# Designing a nanobody against a phage tail assembly chaperone

The target is a tail assembly chaperone from Caudoviricetes: MKITKVSALSGKTNEMDLDITEDRLLAWQNAADDDPNRFVQHAFPDLTDDEREFLITGVTQEEWDATFPPEEEDMDEADWVGR

The starting nanobody, numbered sequentially along its chain: QVQLQESGGGLVQAGGSLKLSCTASGLTDSIRAMGWFRQIARKKREFVASIRILASTTNYLDSVKGRFIISRDDAKNTLYLQMNSLKPEDTAVYYCAALALLPGTVPSELFNYWGQGTQVTVSS

Backbone model:
């Protein structure tokens, strides 16, 4: 199914076509605190780690690759003032 | 909220090894990546290493690649930095950092939670 989420990292709306059913998605989202299937890796063992990350955060592999590692310019004095 | 506490810093001779630890507490399920930064005297804080929580993908500062190893113990919510072949240039305050992604907000900085730092001093 197509899953649309706002990226918690960039604020962009991202979409991914995942090989899951809506029923599986809802079961994971509604899992009880003591249910082992509350963990994304247990609920979706058939997905990749990047697909599971998307379900949690809406962040794509492309966004992760653009963000890590931080470039030296991104770590200039303006980024760290007040620490 | 996430709290981070570093330990394992100290004084070591050049060529030696040290292992830093960082224990996370609070809303630890919100943590999506963790990393180590260092501040060398009179310089800006610099990135050292990072690890993603699910993918376990690591990234390293070029000058530490092959000498430092980042790892994580999921059961203990503990991040490690194994520092080998230490040089006097590695002398710094080392900071643990976390990227926690909370619903409805976008972080203004990549890493939004920080520890207090632990001093590493490498004597020649």
């Amino acid at each position: 199914m197509k899953i649309t989420k706002v990226s918690a990292l960039s604020g962009k709306t991202n979409e991914m076509d995942l090989d899951i059913t809506e029923d599986r998605l809802l079961a994971w989202q509604n899992a009880a605190d003591d249910d082992p299937n509350r963990f994304v890796q247990h609920a979706f063992p058939d997905l990749t780690d990047d697909e599971r990350e998307f379900l949690i955060t809406g962040v794509t592999q492309e966004e992760w690759d653009a963000t890590f590692p931080p470039e030296e310019e991104d770590m200039d004095e303006a980024d760290w003032v007040g620490r | 909220q996430v709290q981070l506490q570093e330990s394992g810093g100290g004084l070591v001779q050049a060529g030696g090894s040290l292992k830093l630890s960082c224990t996370a507490s609070g809303l630890t399920d919100s943590i999506r990546a963790m990393g180590w930064f260092r501040q060398i005297a009179r310089k800006k804080r610099e990135f050292v290493a990072s690890i993603r929580i699910l993918a376990s993908t690591t990234n390293y500062l070029d000058s530490v690649k092959g000498r430092f190893i980042i790892s994580r113990d999921d059961a203990k919510n503990t991040l490690y930095l194994q520092m080998n072949s230490l040089k006097p240039e590695d002398t710094a305050v080392y900071y643990c950092a976390a990227l926690a992604l909370l619903p409805g907000t976008v972080p203004s900085e990549l890493f939004n939670y920080w520890g207090q730092g632990t001093q590493v001093t490498v004597s020649s």

All structures and binding outcomes here are computed, not measured.

1. Ala33Arg/Phe111Tyr is computed to be unfavorable. In the starting binder, Ala33 in CDR1 lies against the target's Trp64 and Phe68, and Phe111 in CDR3 also meets Phe68. Larger, more polar side chains may suit this aromatic patch poorly, but the mutant's placement is too uncertain to tell.

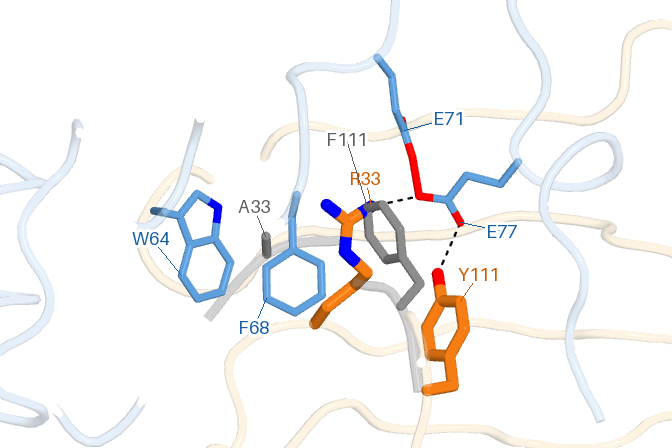
Ala33Arg/Phe111Tyr is shown near target Trp64, Phe68 and Glu71, with old side chains gray, new ones orange and target residues blue. Only one of the repeated predictions is pictured each time, with dashes for its possible hydrogen bonds; the discussion ignores those that don't recur across predictions.

2. With Leu101Ile/Thr105Ile, predicted affinity decreases. In CDR3, Leu101 rests on target Ala8 and Thr57, while Thr105 only grazes Ala8. Isoleucine branches closer to the backbone than leucine and may fit differently, though no reliable complex emerges to confirm it.

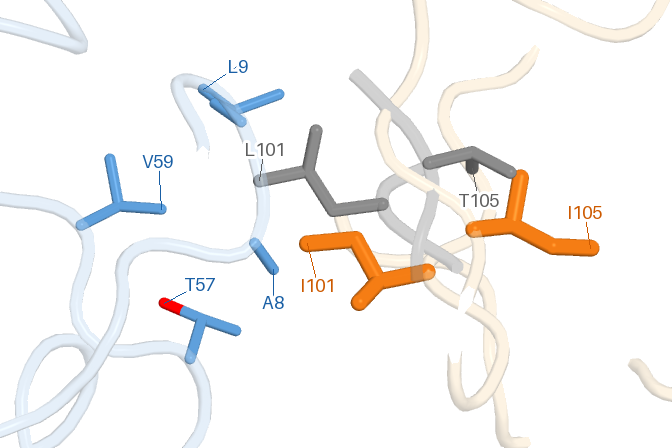
Leu101Ile/Thr105Ile is shown with target Ala8, Leu9, Thr57 and Val59.

3. The predicted effect of Ala55Val/Phe111Tyr is negative. Ala55 in CDR2 hardly reaches target Asp49, and valine offers an acid no polar partner. The binding mode is unresolved; both mutants so far with Tyr111 lose ground, but neither tests it alone.

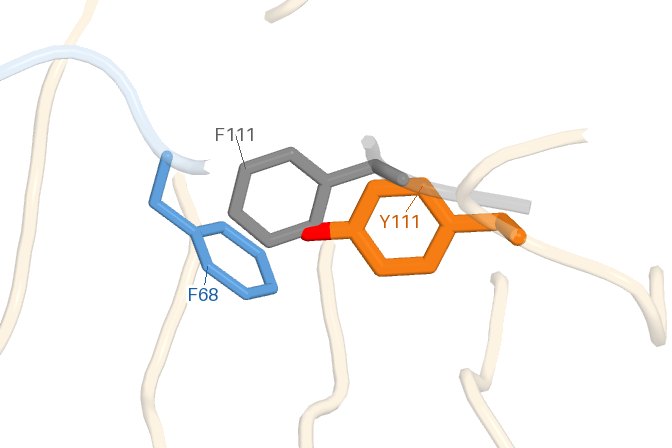
Phe111Tyr is shown beside target Phe68.

4. Arg32Asn/Ala33Glu is computed to be unfavorable. The binder's Arg32 forms a salt bridge with target Glu53 and leans on Ile56, Thr57 and Trp64. Removing its positive charge and adding an acid next door plausibly suits this acidic target badly, and the mutant cannot be placed reliably.

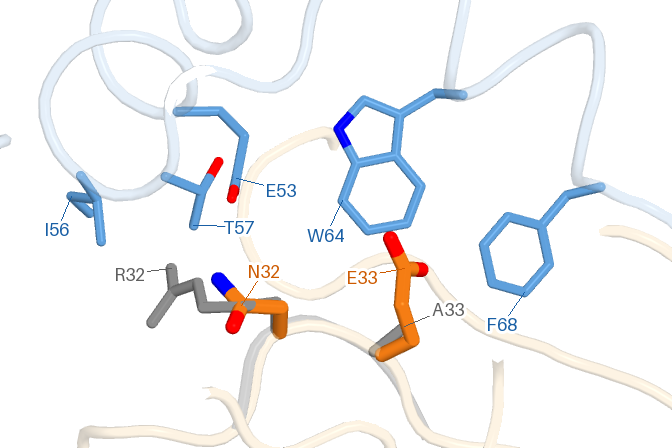
Arg32Asn/Ala33Glu is laid onto the earlier pose, near target Glu53, Ile56, Thr57, Trp64 and Phe68.

5. For Ala33Arg/Ala55Tyr, predicted affinity increases sharply, and this becomes the working design. Arg33 keeps the contact with target Trp64 and adds a salt bridge to Glu71. Tyr55 reaches much farther than alanine, covering target Asp49, Asp50 and Glu53 and hydrogen bonding to Asp50 and Gln61. The binder shifts: its Arg52 gives up a salt bridge to target Asp50, while its Asp74 gains a hydrogen bond to target Gln41. Arg33 also appeared in mutant 1, so its value seems to depend on the accompanying mutation.

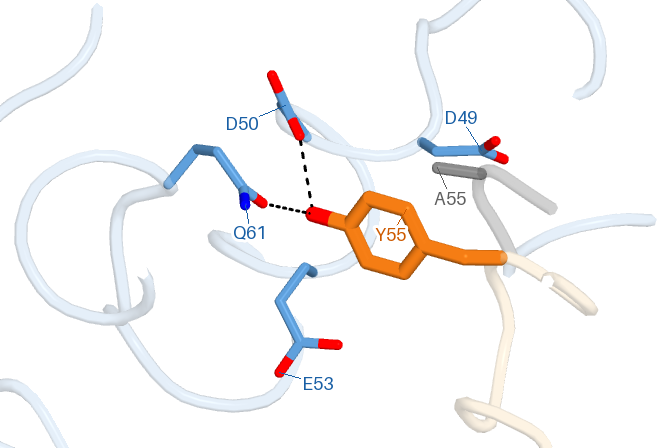
Ala55Tyr is shown with target Asp49, Asp50, Glu53 and Gln61.

6. The predicted effect of Arg33Gln/Arg52Asn is strongly negative. In the working design, both arginines lie against target Trp64, with Arg33 paired to Glu71 and Arg52 hydrogen bonded to Gln61. The shorter, neutral amides probably lack the necessary reach and charge, and no trustworthy pose remains.

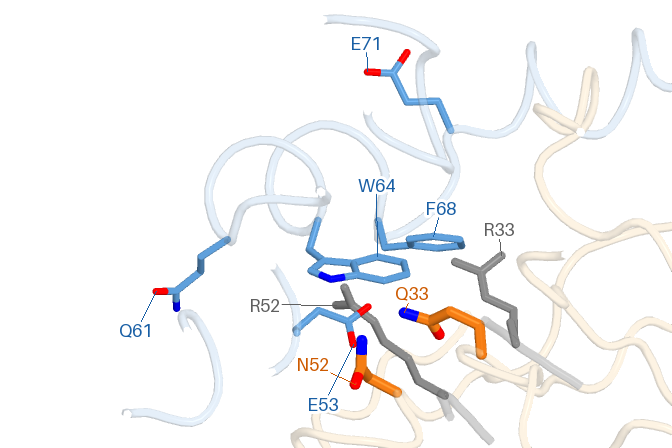
Arg33Gln/Arg52Asn is shown near target Gln61, Trp64 and Glu71.

7. With Tyr55Ala/Pro107Ala, predicted affinity decreases steeply. Alanine cannot make Tyr55's hydrogen bonds, and replacing Pro107, which touches target Leu9 and Phe68, may loosen CDR3. The complex becomes uncertain, and either loss could be responsible.

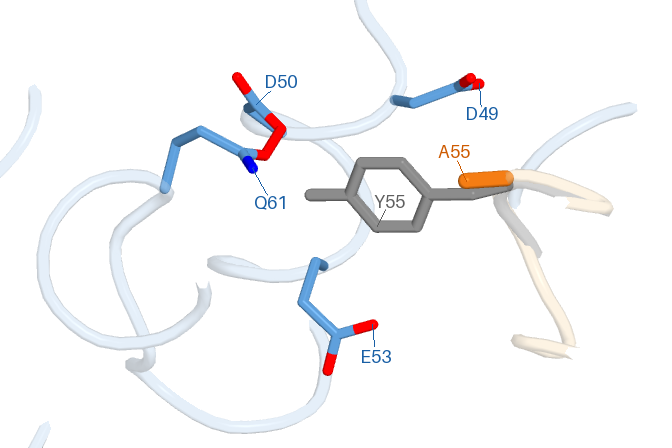
Tyr55Ala is shown with target Asp49, Asp50, Glu53 and Gln61.

8. Arg33Phe/Phe111Trp is computed to be highly unfavorable. Phe33 cannot form the salt bridge to target Glu71 and finds no lasting contact, while Trp111, like the phenylalanine before it, only skims the target. The binder moves, and its Phe37 comes away from target Trp80. Extra aromatic surface apparently does not replace a well-placed charge.

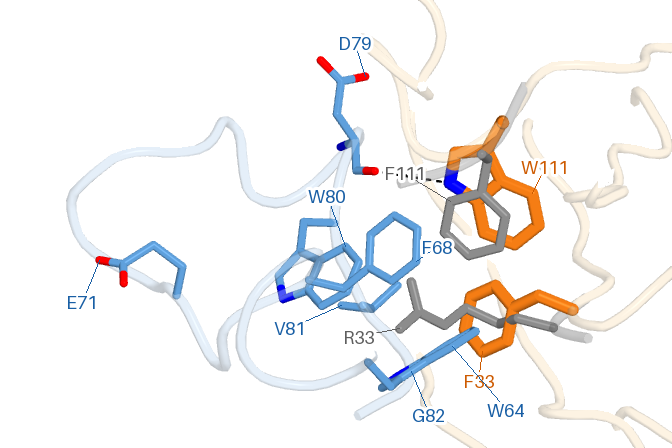
Arg33Phe/Phe111Trp is shown near target Trp64, Glu71, Asp79 and Val81.

9. Predicted affinity decreases greatly with Ser50Asp/Leu54Phe. The binder's Ser50 hydrogen bonds to target Glu71, which an aspartate would be expected to repel. Leu54 nestles among target Val40, Gln41, Arg52 and Glu53, where a ring may be too bulky. Without a dependable pose, both explanations are tentative.

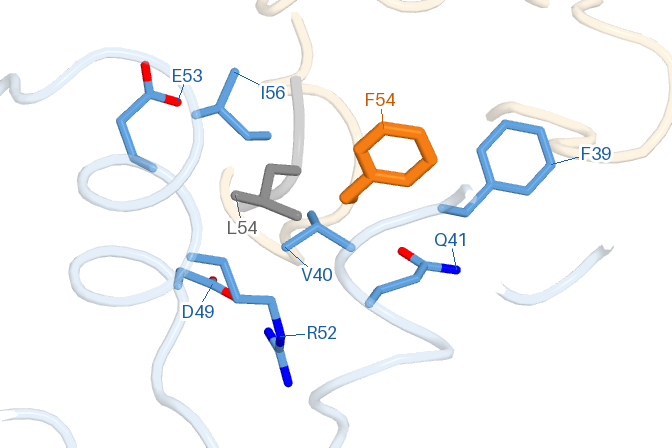
Leu54Phe is shown among target Val40, Gln41, Arg52 and Glu53.

10. For Arg52Thr/Ser108Thr, the predicted effect is large and negative. Thr52 still touches target Trp64 but loses the hydrogen bond to Gln61, and neither residue at binder position 108 holds a steady contact. As the pose shifts, the binder's Asp29 gains a salt bridge to target Arg38, but Arg33 loses Trp64 and Glu71. The long Arg52 may help hold its neighbors in register.

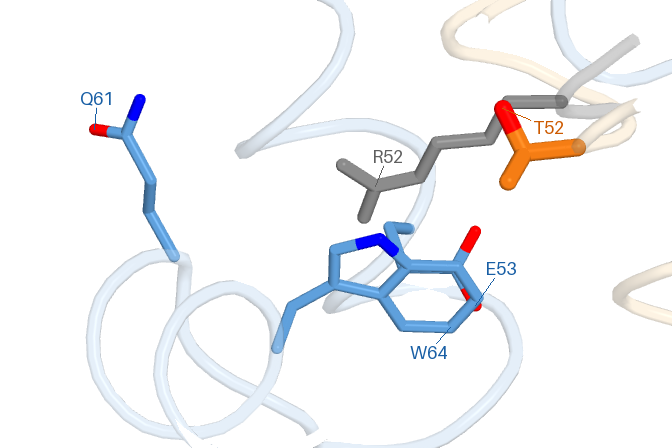
Arg52Thr is shown with target Glu53, Gln61 and Trp64.

11. Arg52Ser/Leu110Phe is computed to be very unfavorable, and its binding mode is unclear. Serine again shortens binder position 52. Leu110 in CDR3 sits among target Phe68, Pro69, Met75 and Trp80, a hydrophobic cluster that may not accommodate a rigid ring.

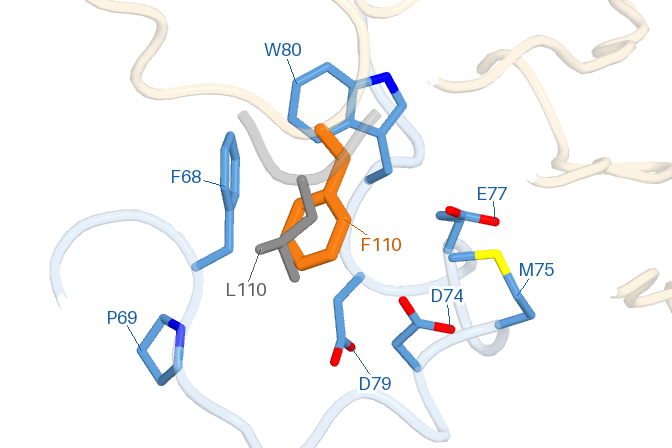
Leu110Phe is shown among target Phe68, Pro69, Met75 and Trp80.

12. With Ser50Asn/Tyr55Asn, predicted affinity decreases markedly. Asparagine can hydrogen bond, but it is bulkier than Ser50 beside target Glu71 and far shorter than Tyr55 beside Asp50 and Gln61. No convincing complex forms in the model, suggesting that polarity needs the appropriate reach.

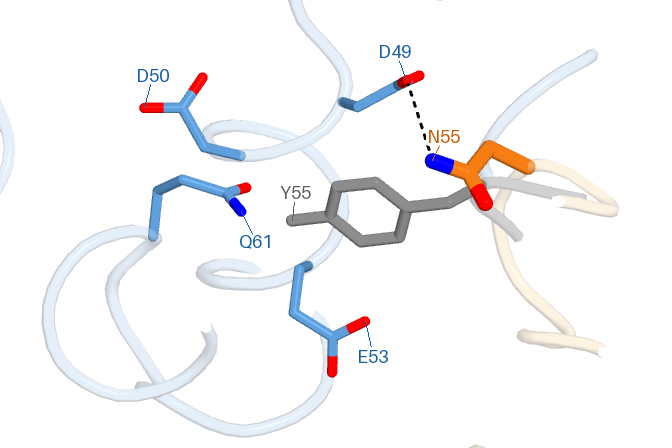
Tyr55Asn is shown with target Asp49, Asp50, Glu53 and Gln61.

13. The predicted effect of Glu109Gly/Phe111Tyr is positive, and both mutations join the working design. Tyr111 hydrogen bonds to target Glu71, rests against Trp80 and pairs backbone to backbone with it. Gly109 trades glutamate's contact with target Val81 for light touches on Phe68 and from Ala78 to Gly82. Removing an acid and adding flexibility may let CDR3 approach this acidic tail: binder Leu110 gains a backbone hydrogen bond to target Asp79, and Ser108 one to the backbone of Arg83. Tyr111 featured in unfavorable mutants 1 and 3, so the shifted pose or Gly109 may be what makes it useful.

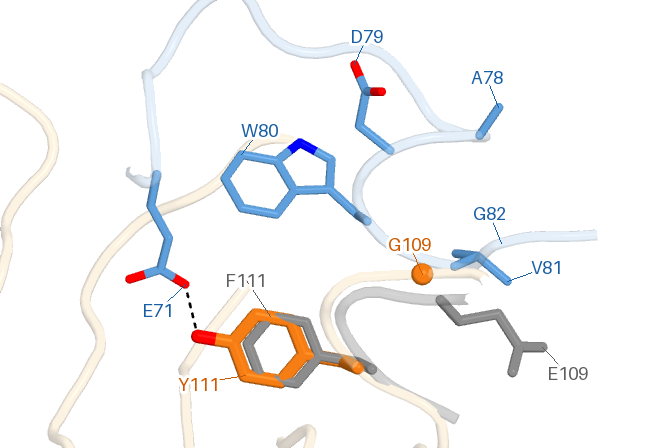
Glu109Gly/Phe111Tyr is shown with target Glu71 and the stretch from Ala78 to Gly82.

14. Leu99Trp/Gly109Met is computed to be strongly unfavorable. Trp99 meets the same target residues as leucine, Trp64 and Phe68, while Met109 touches Pro69 instead of the tail. The binder's Phe47, Ser50 and Asn59 all lose their contacts with target Glu71, so the added bulk seems to disturb the surrounding fit.

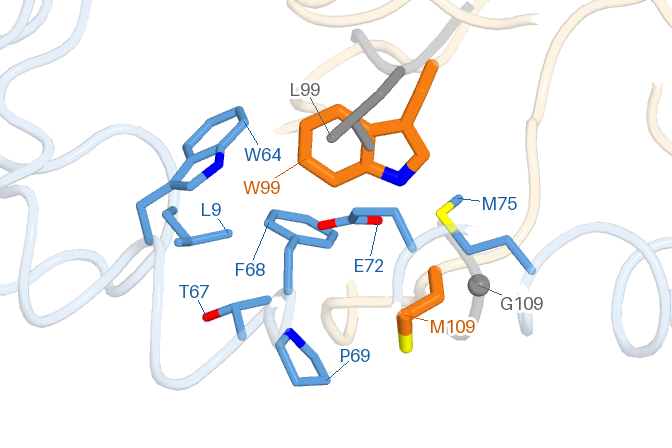
Leu99Trp/Gly109Met is shown near target Trp64, Phe68 and Pro69.

15. Predicted affinity decreases with Ser108Lys/Gly109Tyr. Tyr109 lies against target Ala78, Asp79, Val81 and Gly82, but Lys108 loses serine's hydrogen bond to Arg83, and binder Leu110 loses its backbone bond to Trp80. The new packing apparently fails to repay those bonds.

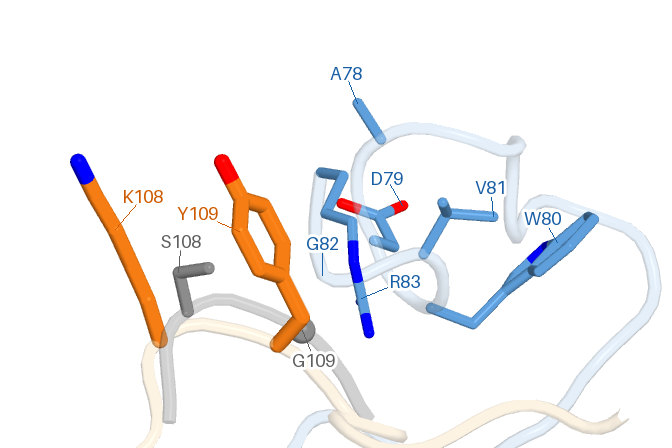
Ser108Lys/Gly109Tyr is shown along the target from Ala78 to Arg83.

16. Arg52Pro/Leu101Phe has a strongly negative predicted effect and yields no reliable pose. Proline cannot donate Arg52's hydrogen bond to target Gln61 and may distort CDR2. Phenylalanine may also crowd the spot where Leu101 meets target Ala8 and Leu9.

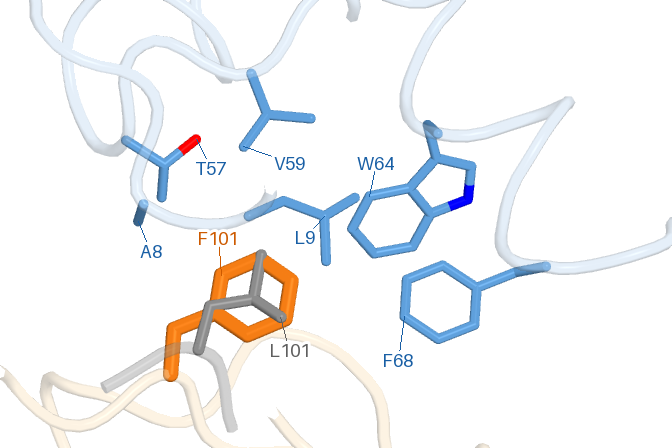
Leu101Phe is shown near target Ala8, Leu9, Thr57 and Val59.

17. For Leu101Arg/Leu110Ile, predicted affinity decreases substantially. Arginine brings a charge to the nonpolar contact with target Ala8 and Leu9. Isoleucine changes the branching of a binder residue that both fills a hydrophobic cluster and bonds to the backbone of target Asp79 and Trp80. The placement is too doubtful to separate these effects.

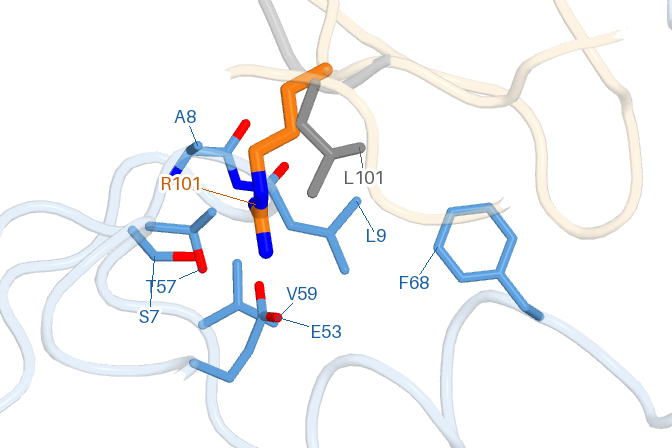
Leu101Arg is laid onto the earlier pose, near target Ala8, Leu9 and Thr57.

18. Ser50Gln/Tyr111His is computed to be highly unfavorable. Both original side chains hydrogen bond to target Glu71, and neither replacement does: Gln50 rests on Trp80, and His111 has no stable contact. The binder shifts, with Arg33 moving toward target Trp80 and losing its packing against Glu71. The network around that glutamate seems sensitive to side-chain length.

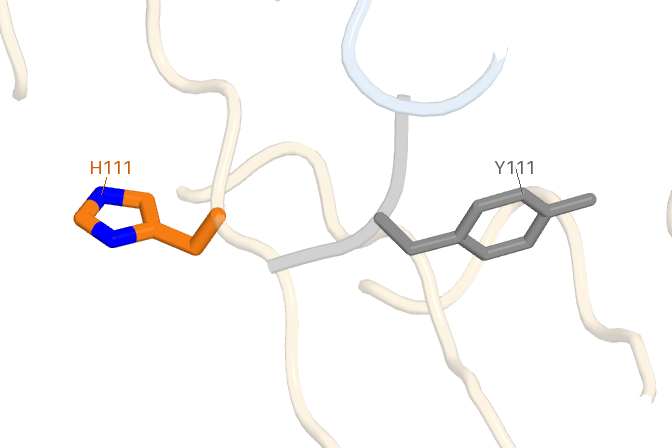
Tyr111His is shown with the old binder laid onto the new pose, and no target residue is close enough to be drawn.

The best design overall is mutant 13, which carries Ala33Arg/Ala55Tyr/Glu109Gly/Phe111Tyr. It is predicted to bind far better than the starting nanobody, with a confidently modelled interface: QVQLQESGGGLVQAGGSLKLSCTASGLTDSIRRMGWFRQIARKKREFVASIRILYSTTNYLDSVKGRFIISRDDAKNTLYLQMNSLKPEDTAVYYCAALALLPGTVPSGLYNYWGQGTQVTVSS

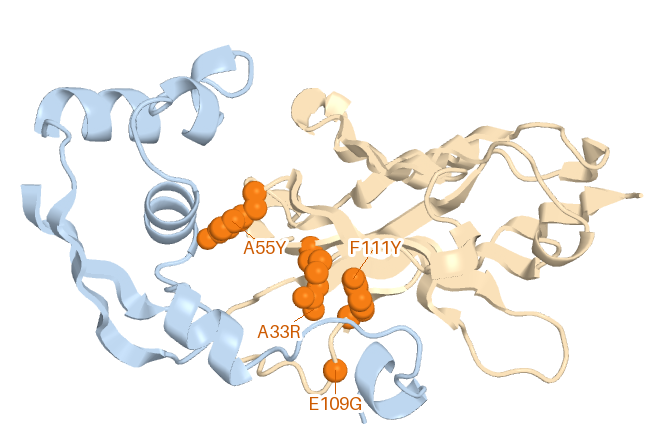
The final complex is shown with the target pale blue, the binder pale orange and the side chains that differ from the start as orange spheres.

What does this target want from a binder? The predictions favor positive charges and hydrogen-bond donors that reach its polar side chains. Target Glu71 is a hub, served by the binder's Arg33, Ser50 and Tyr111. On the target's helices, binder Arg32 pairs with Glu53, Arg52 reaches Gln61, and Tyr55 bonds to Asp50 and Gln61.

For nonpolar contacts, the predictions favor keeping the binder's leucines: Leu54 by target Val40, Leu99 on Trp64 and Phe68, Leu101 on Ala8 and Leu9, and Leu110 among Phe68, Pro69, Met75 and Trp80. Along the target's tail, they favor small Ser108 and Gly109, with backbone pairing from binder positions 110 and 111.

They disfavor new acids near the target's glutamates, shorter residues at binder position 52 or in place of Tyr55, rings in place of the leucines, and bulk at 50 or 109. Every mutant changed two positions, so these preferences are inferred from pairs.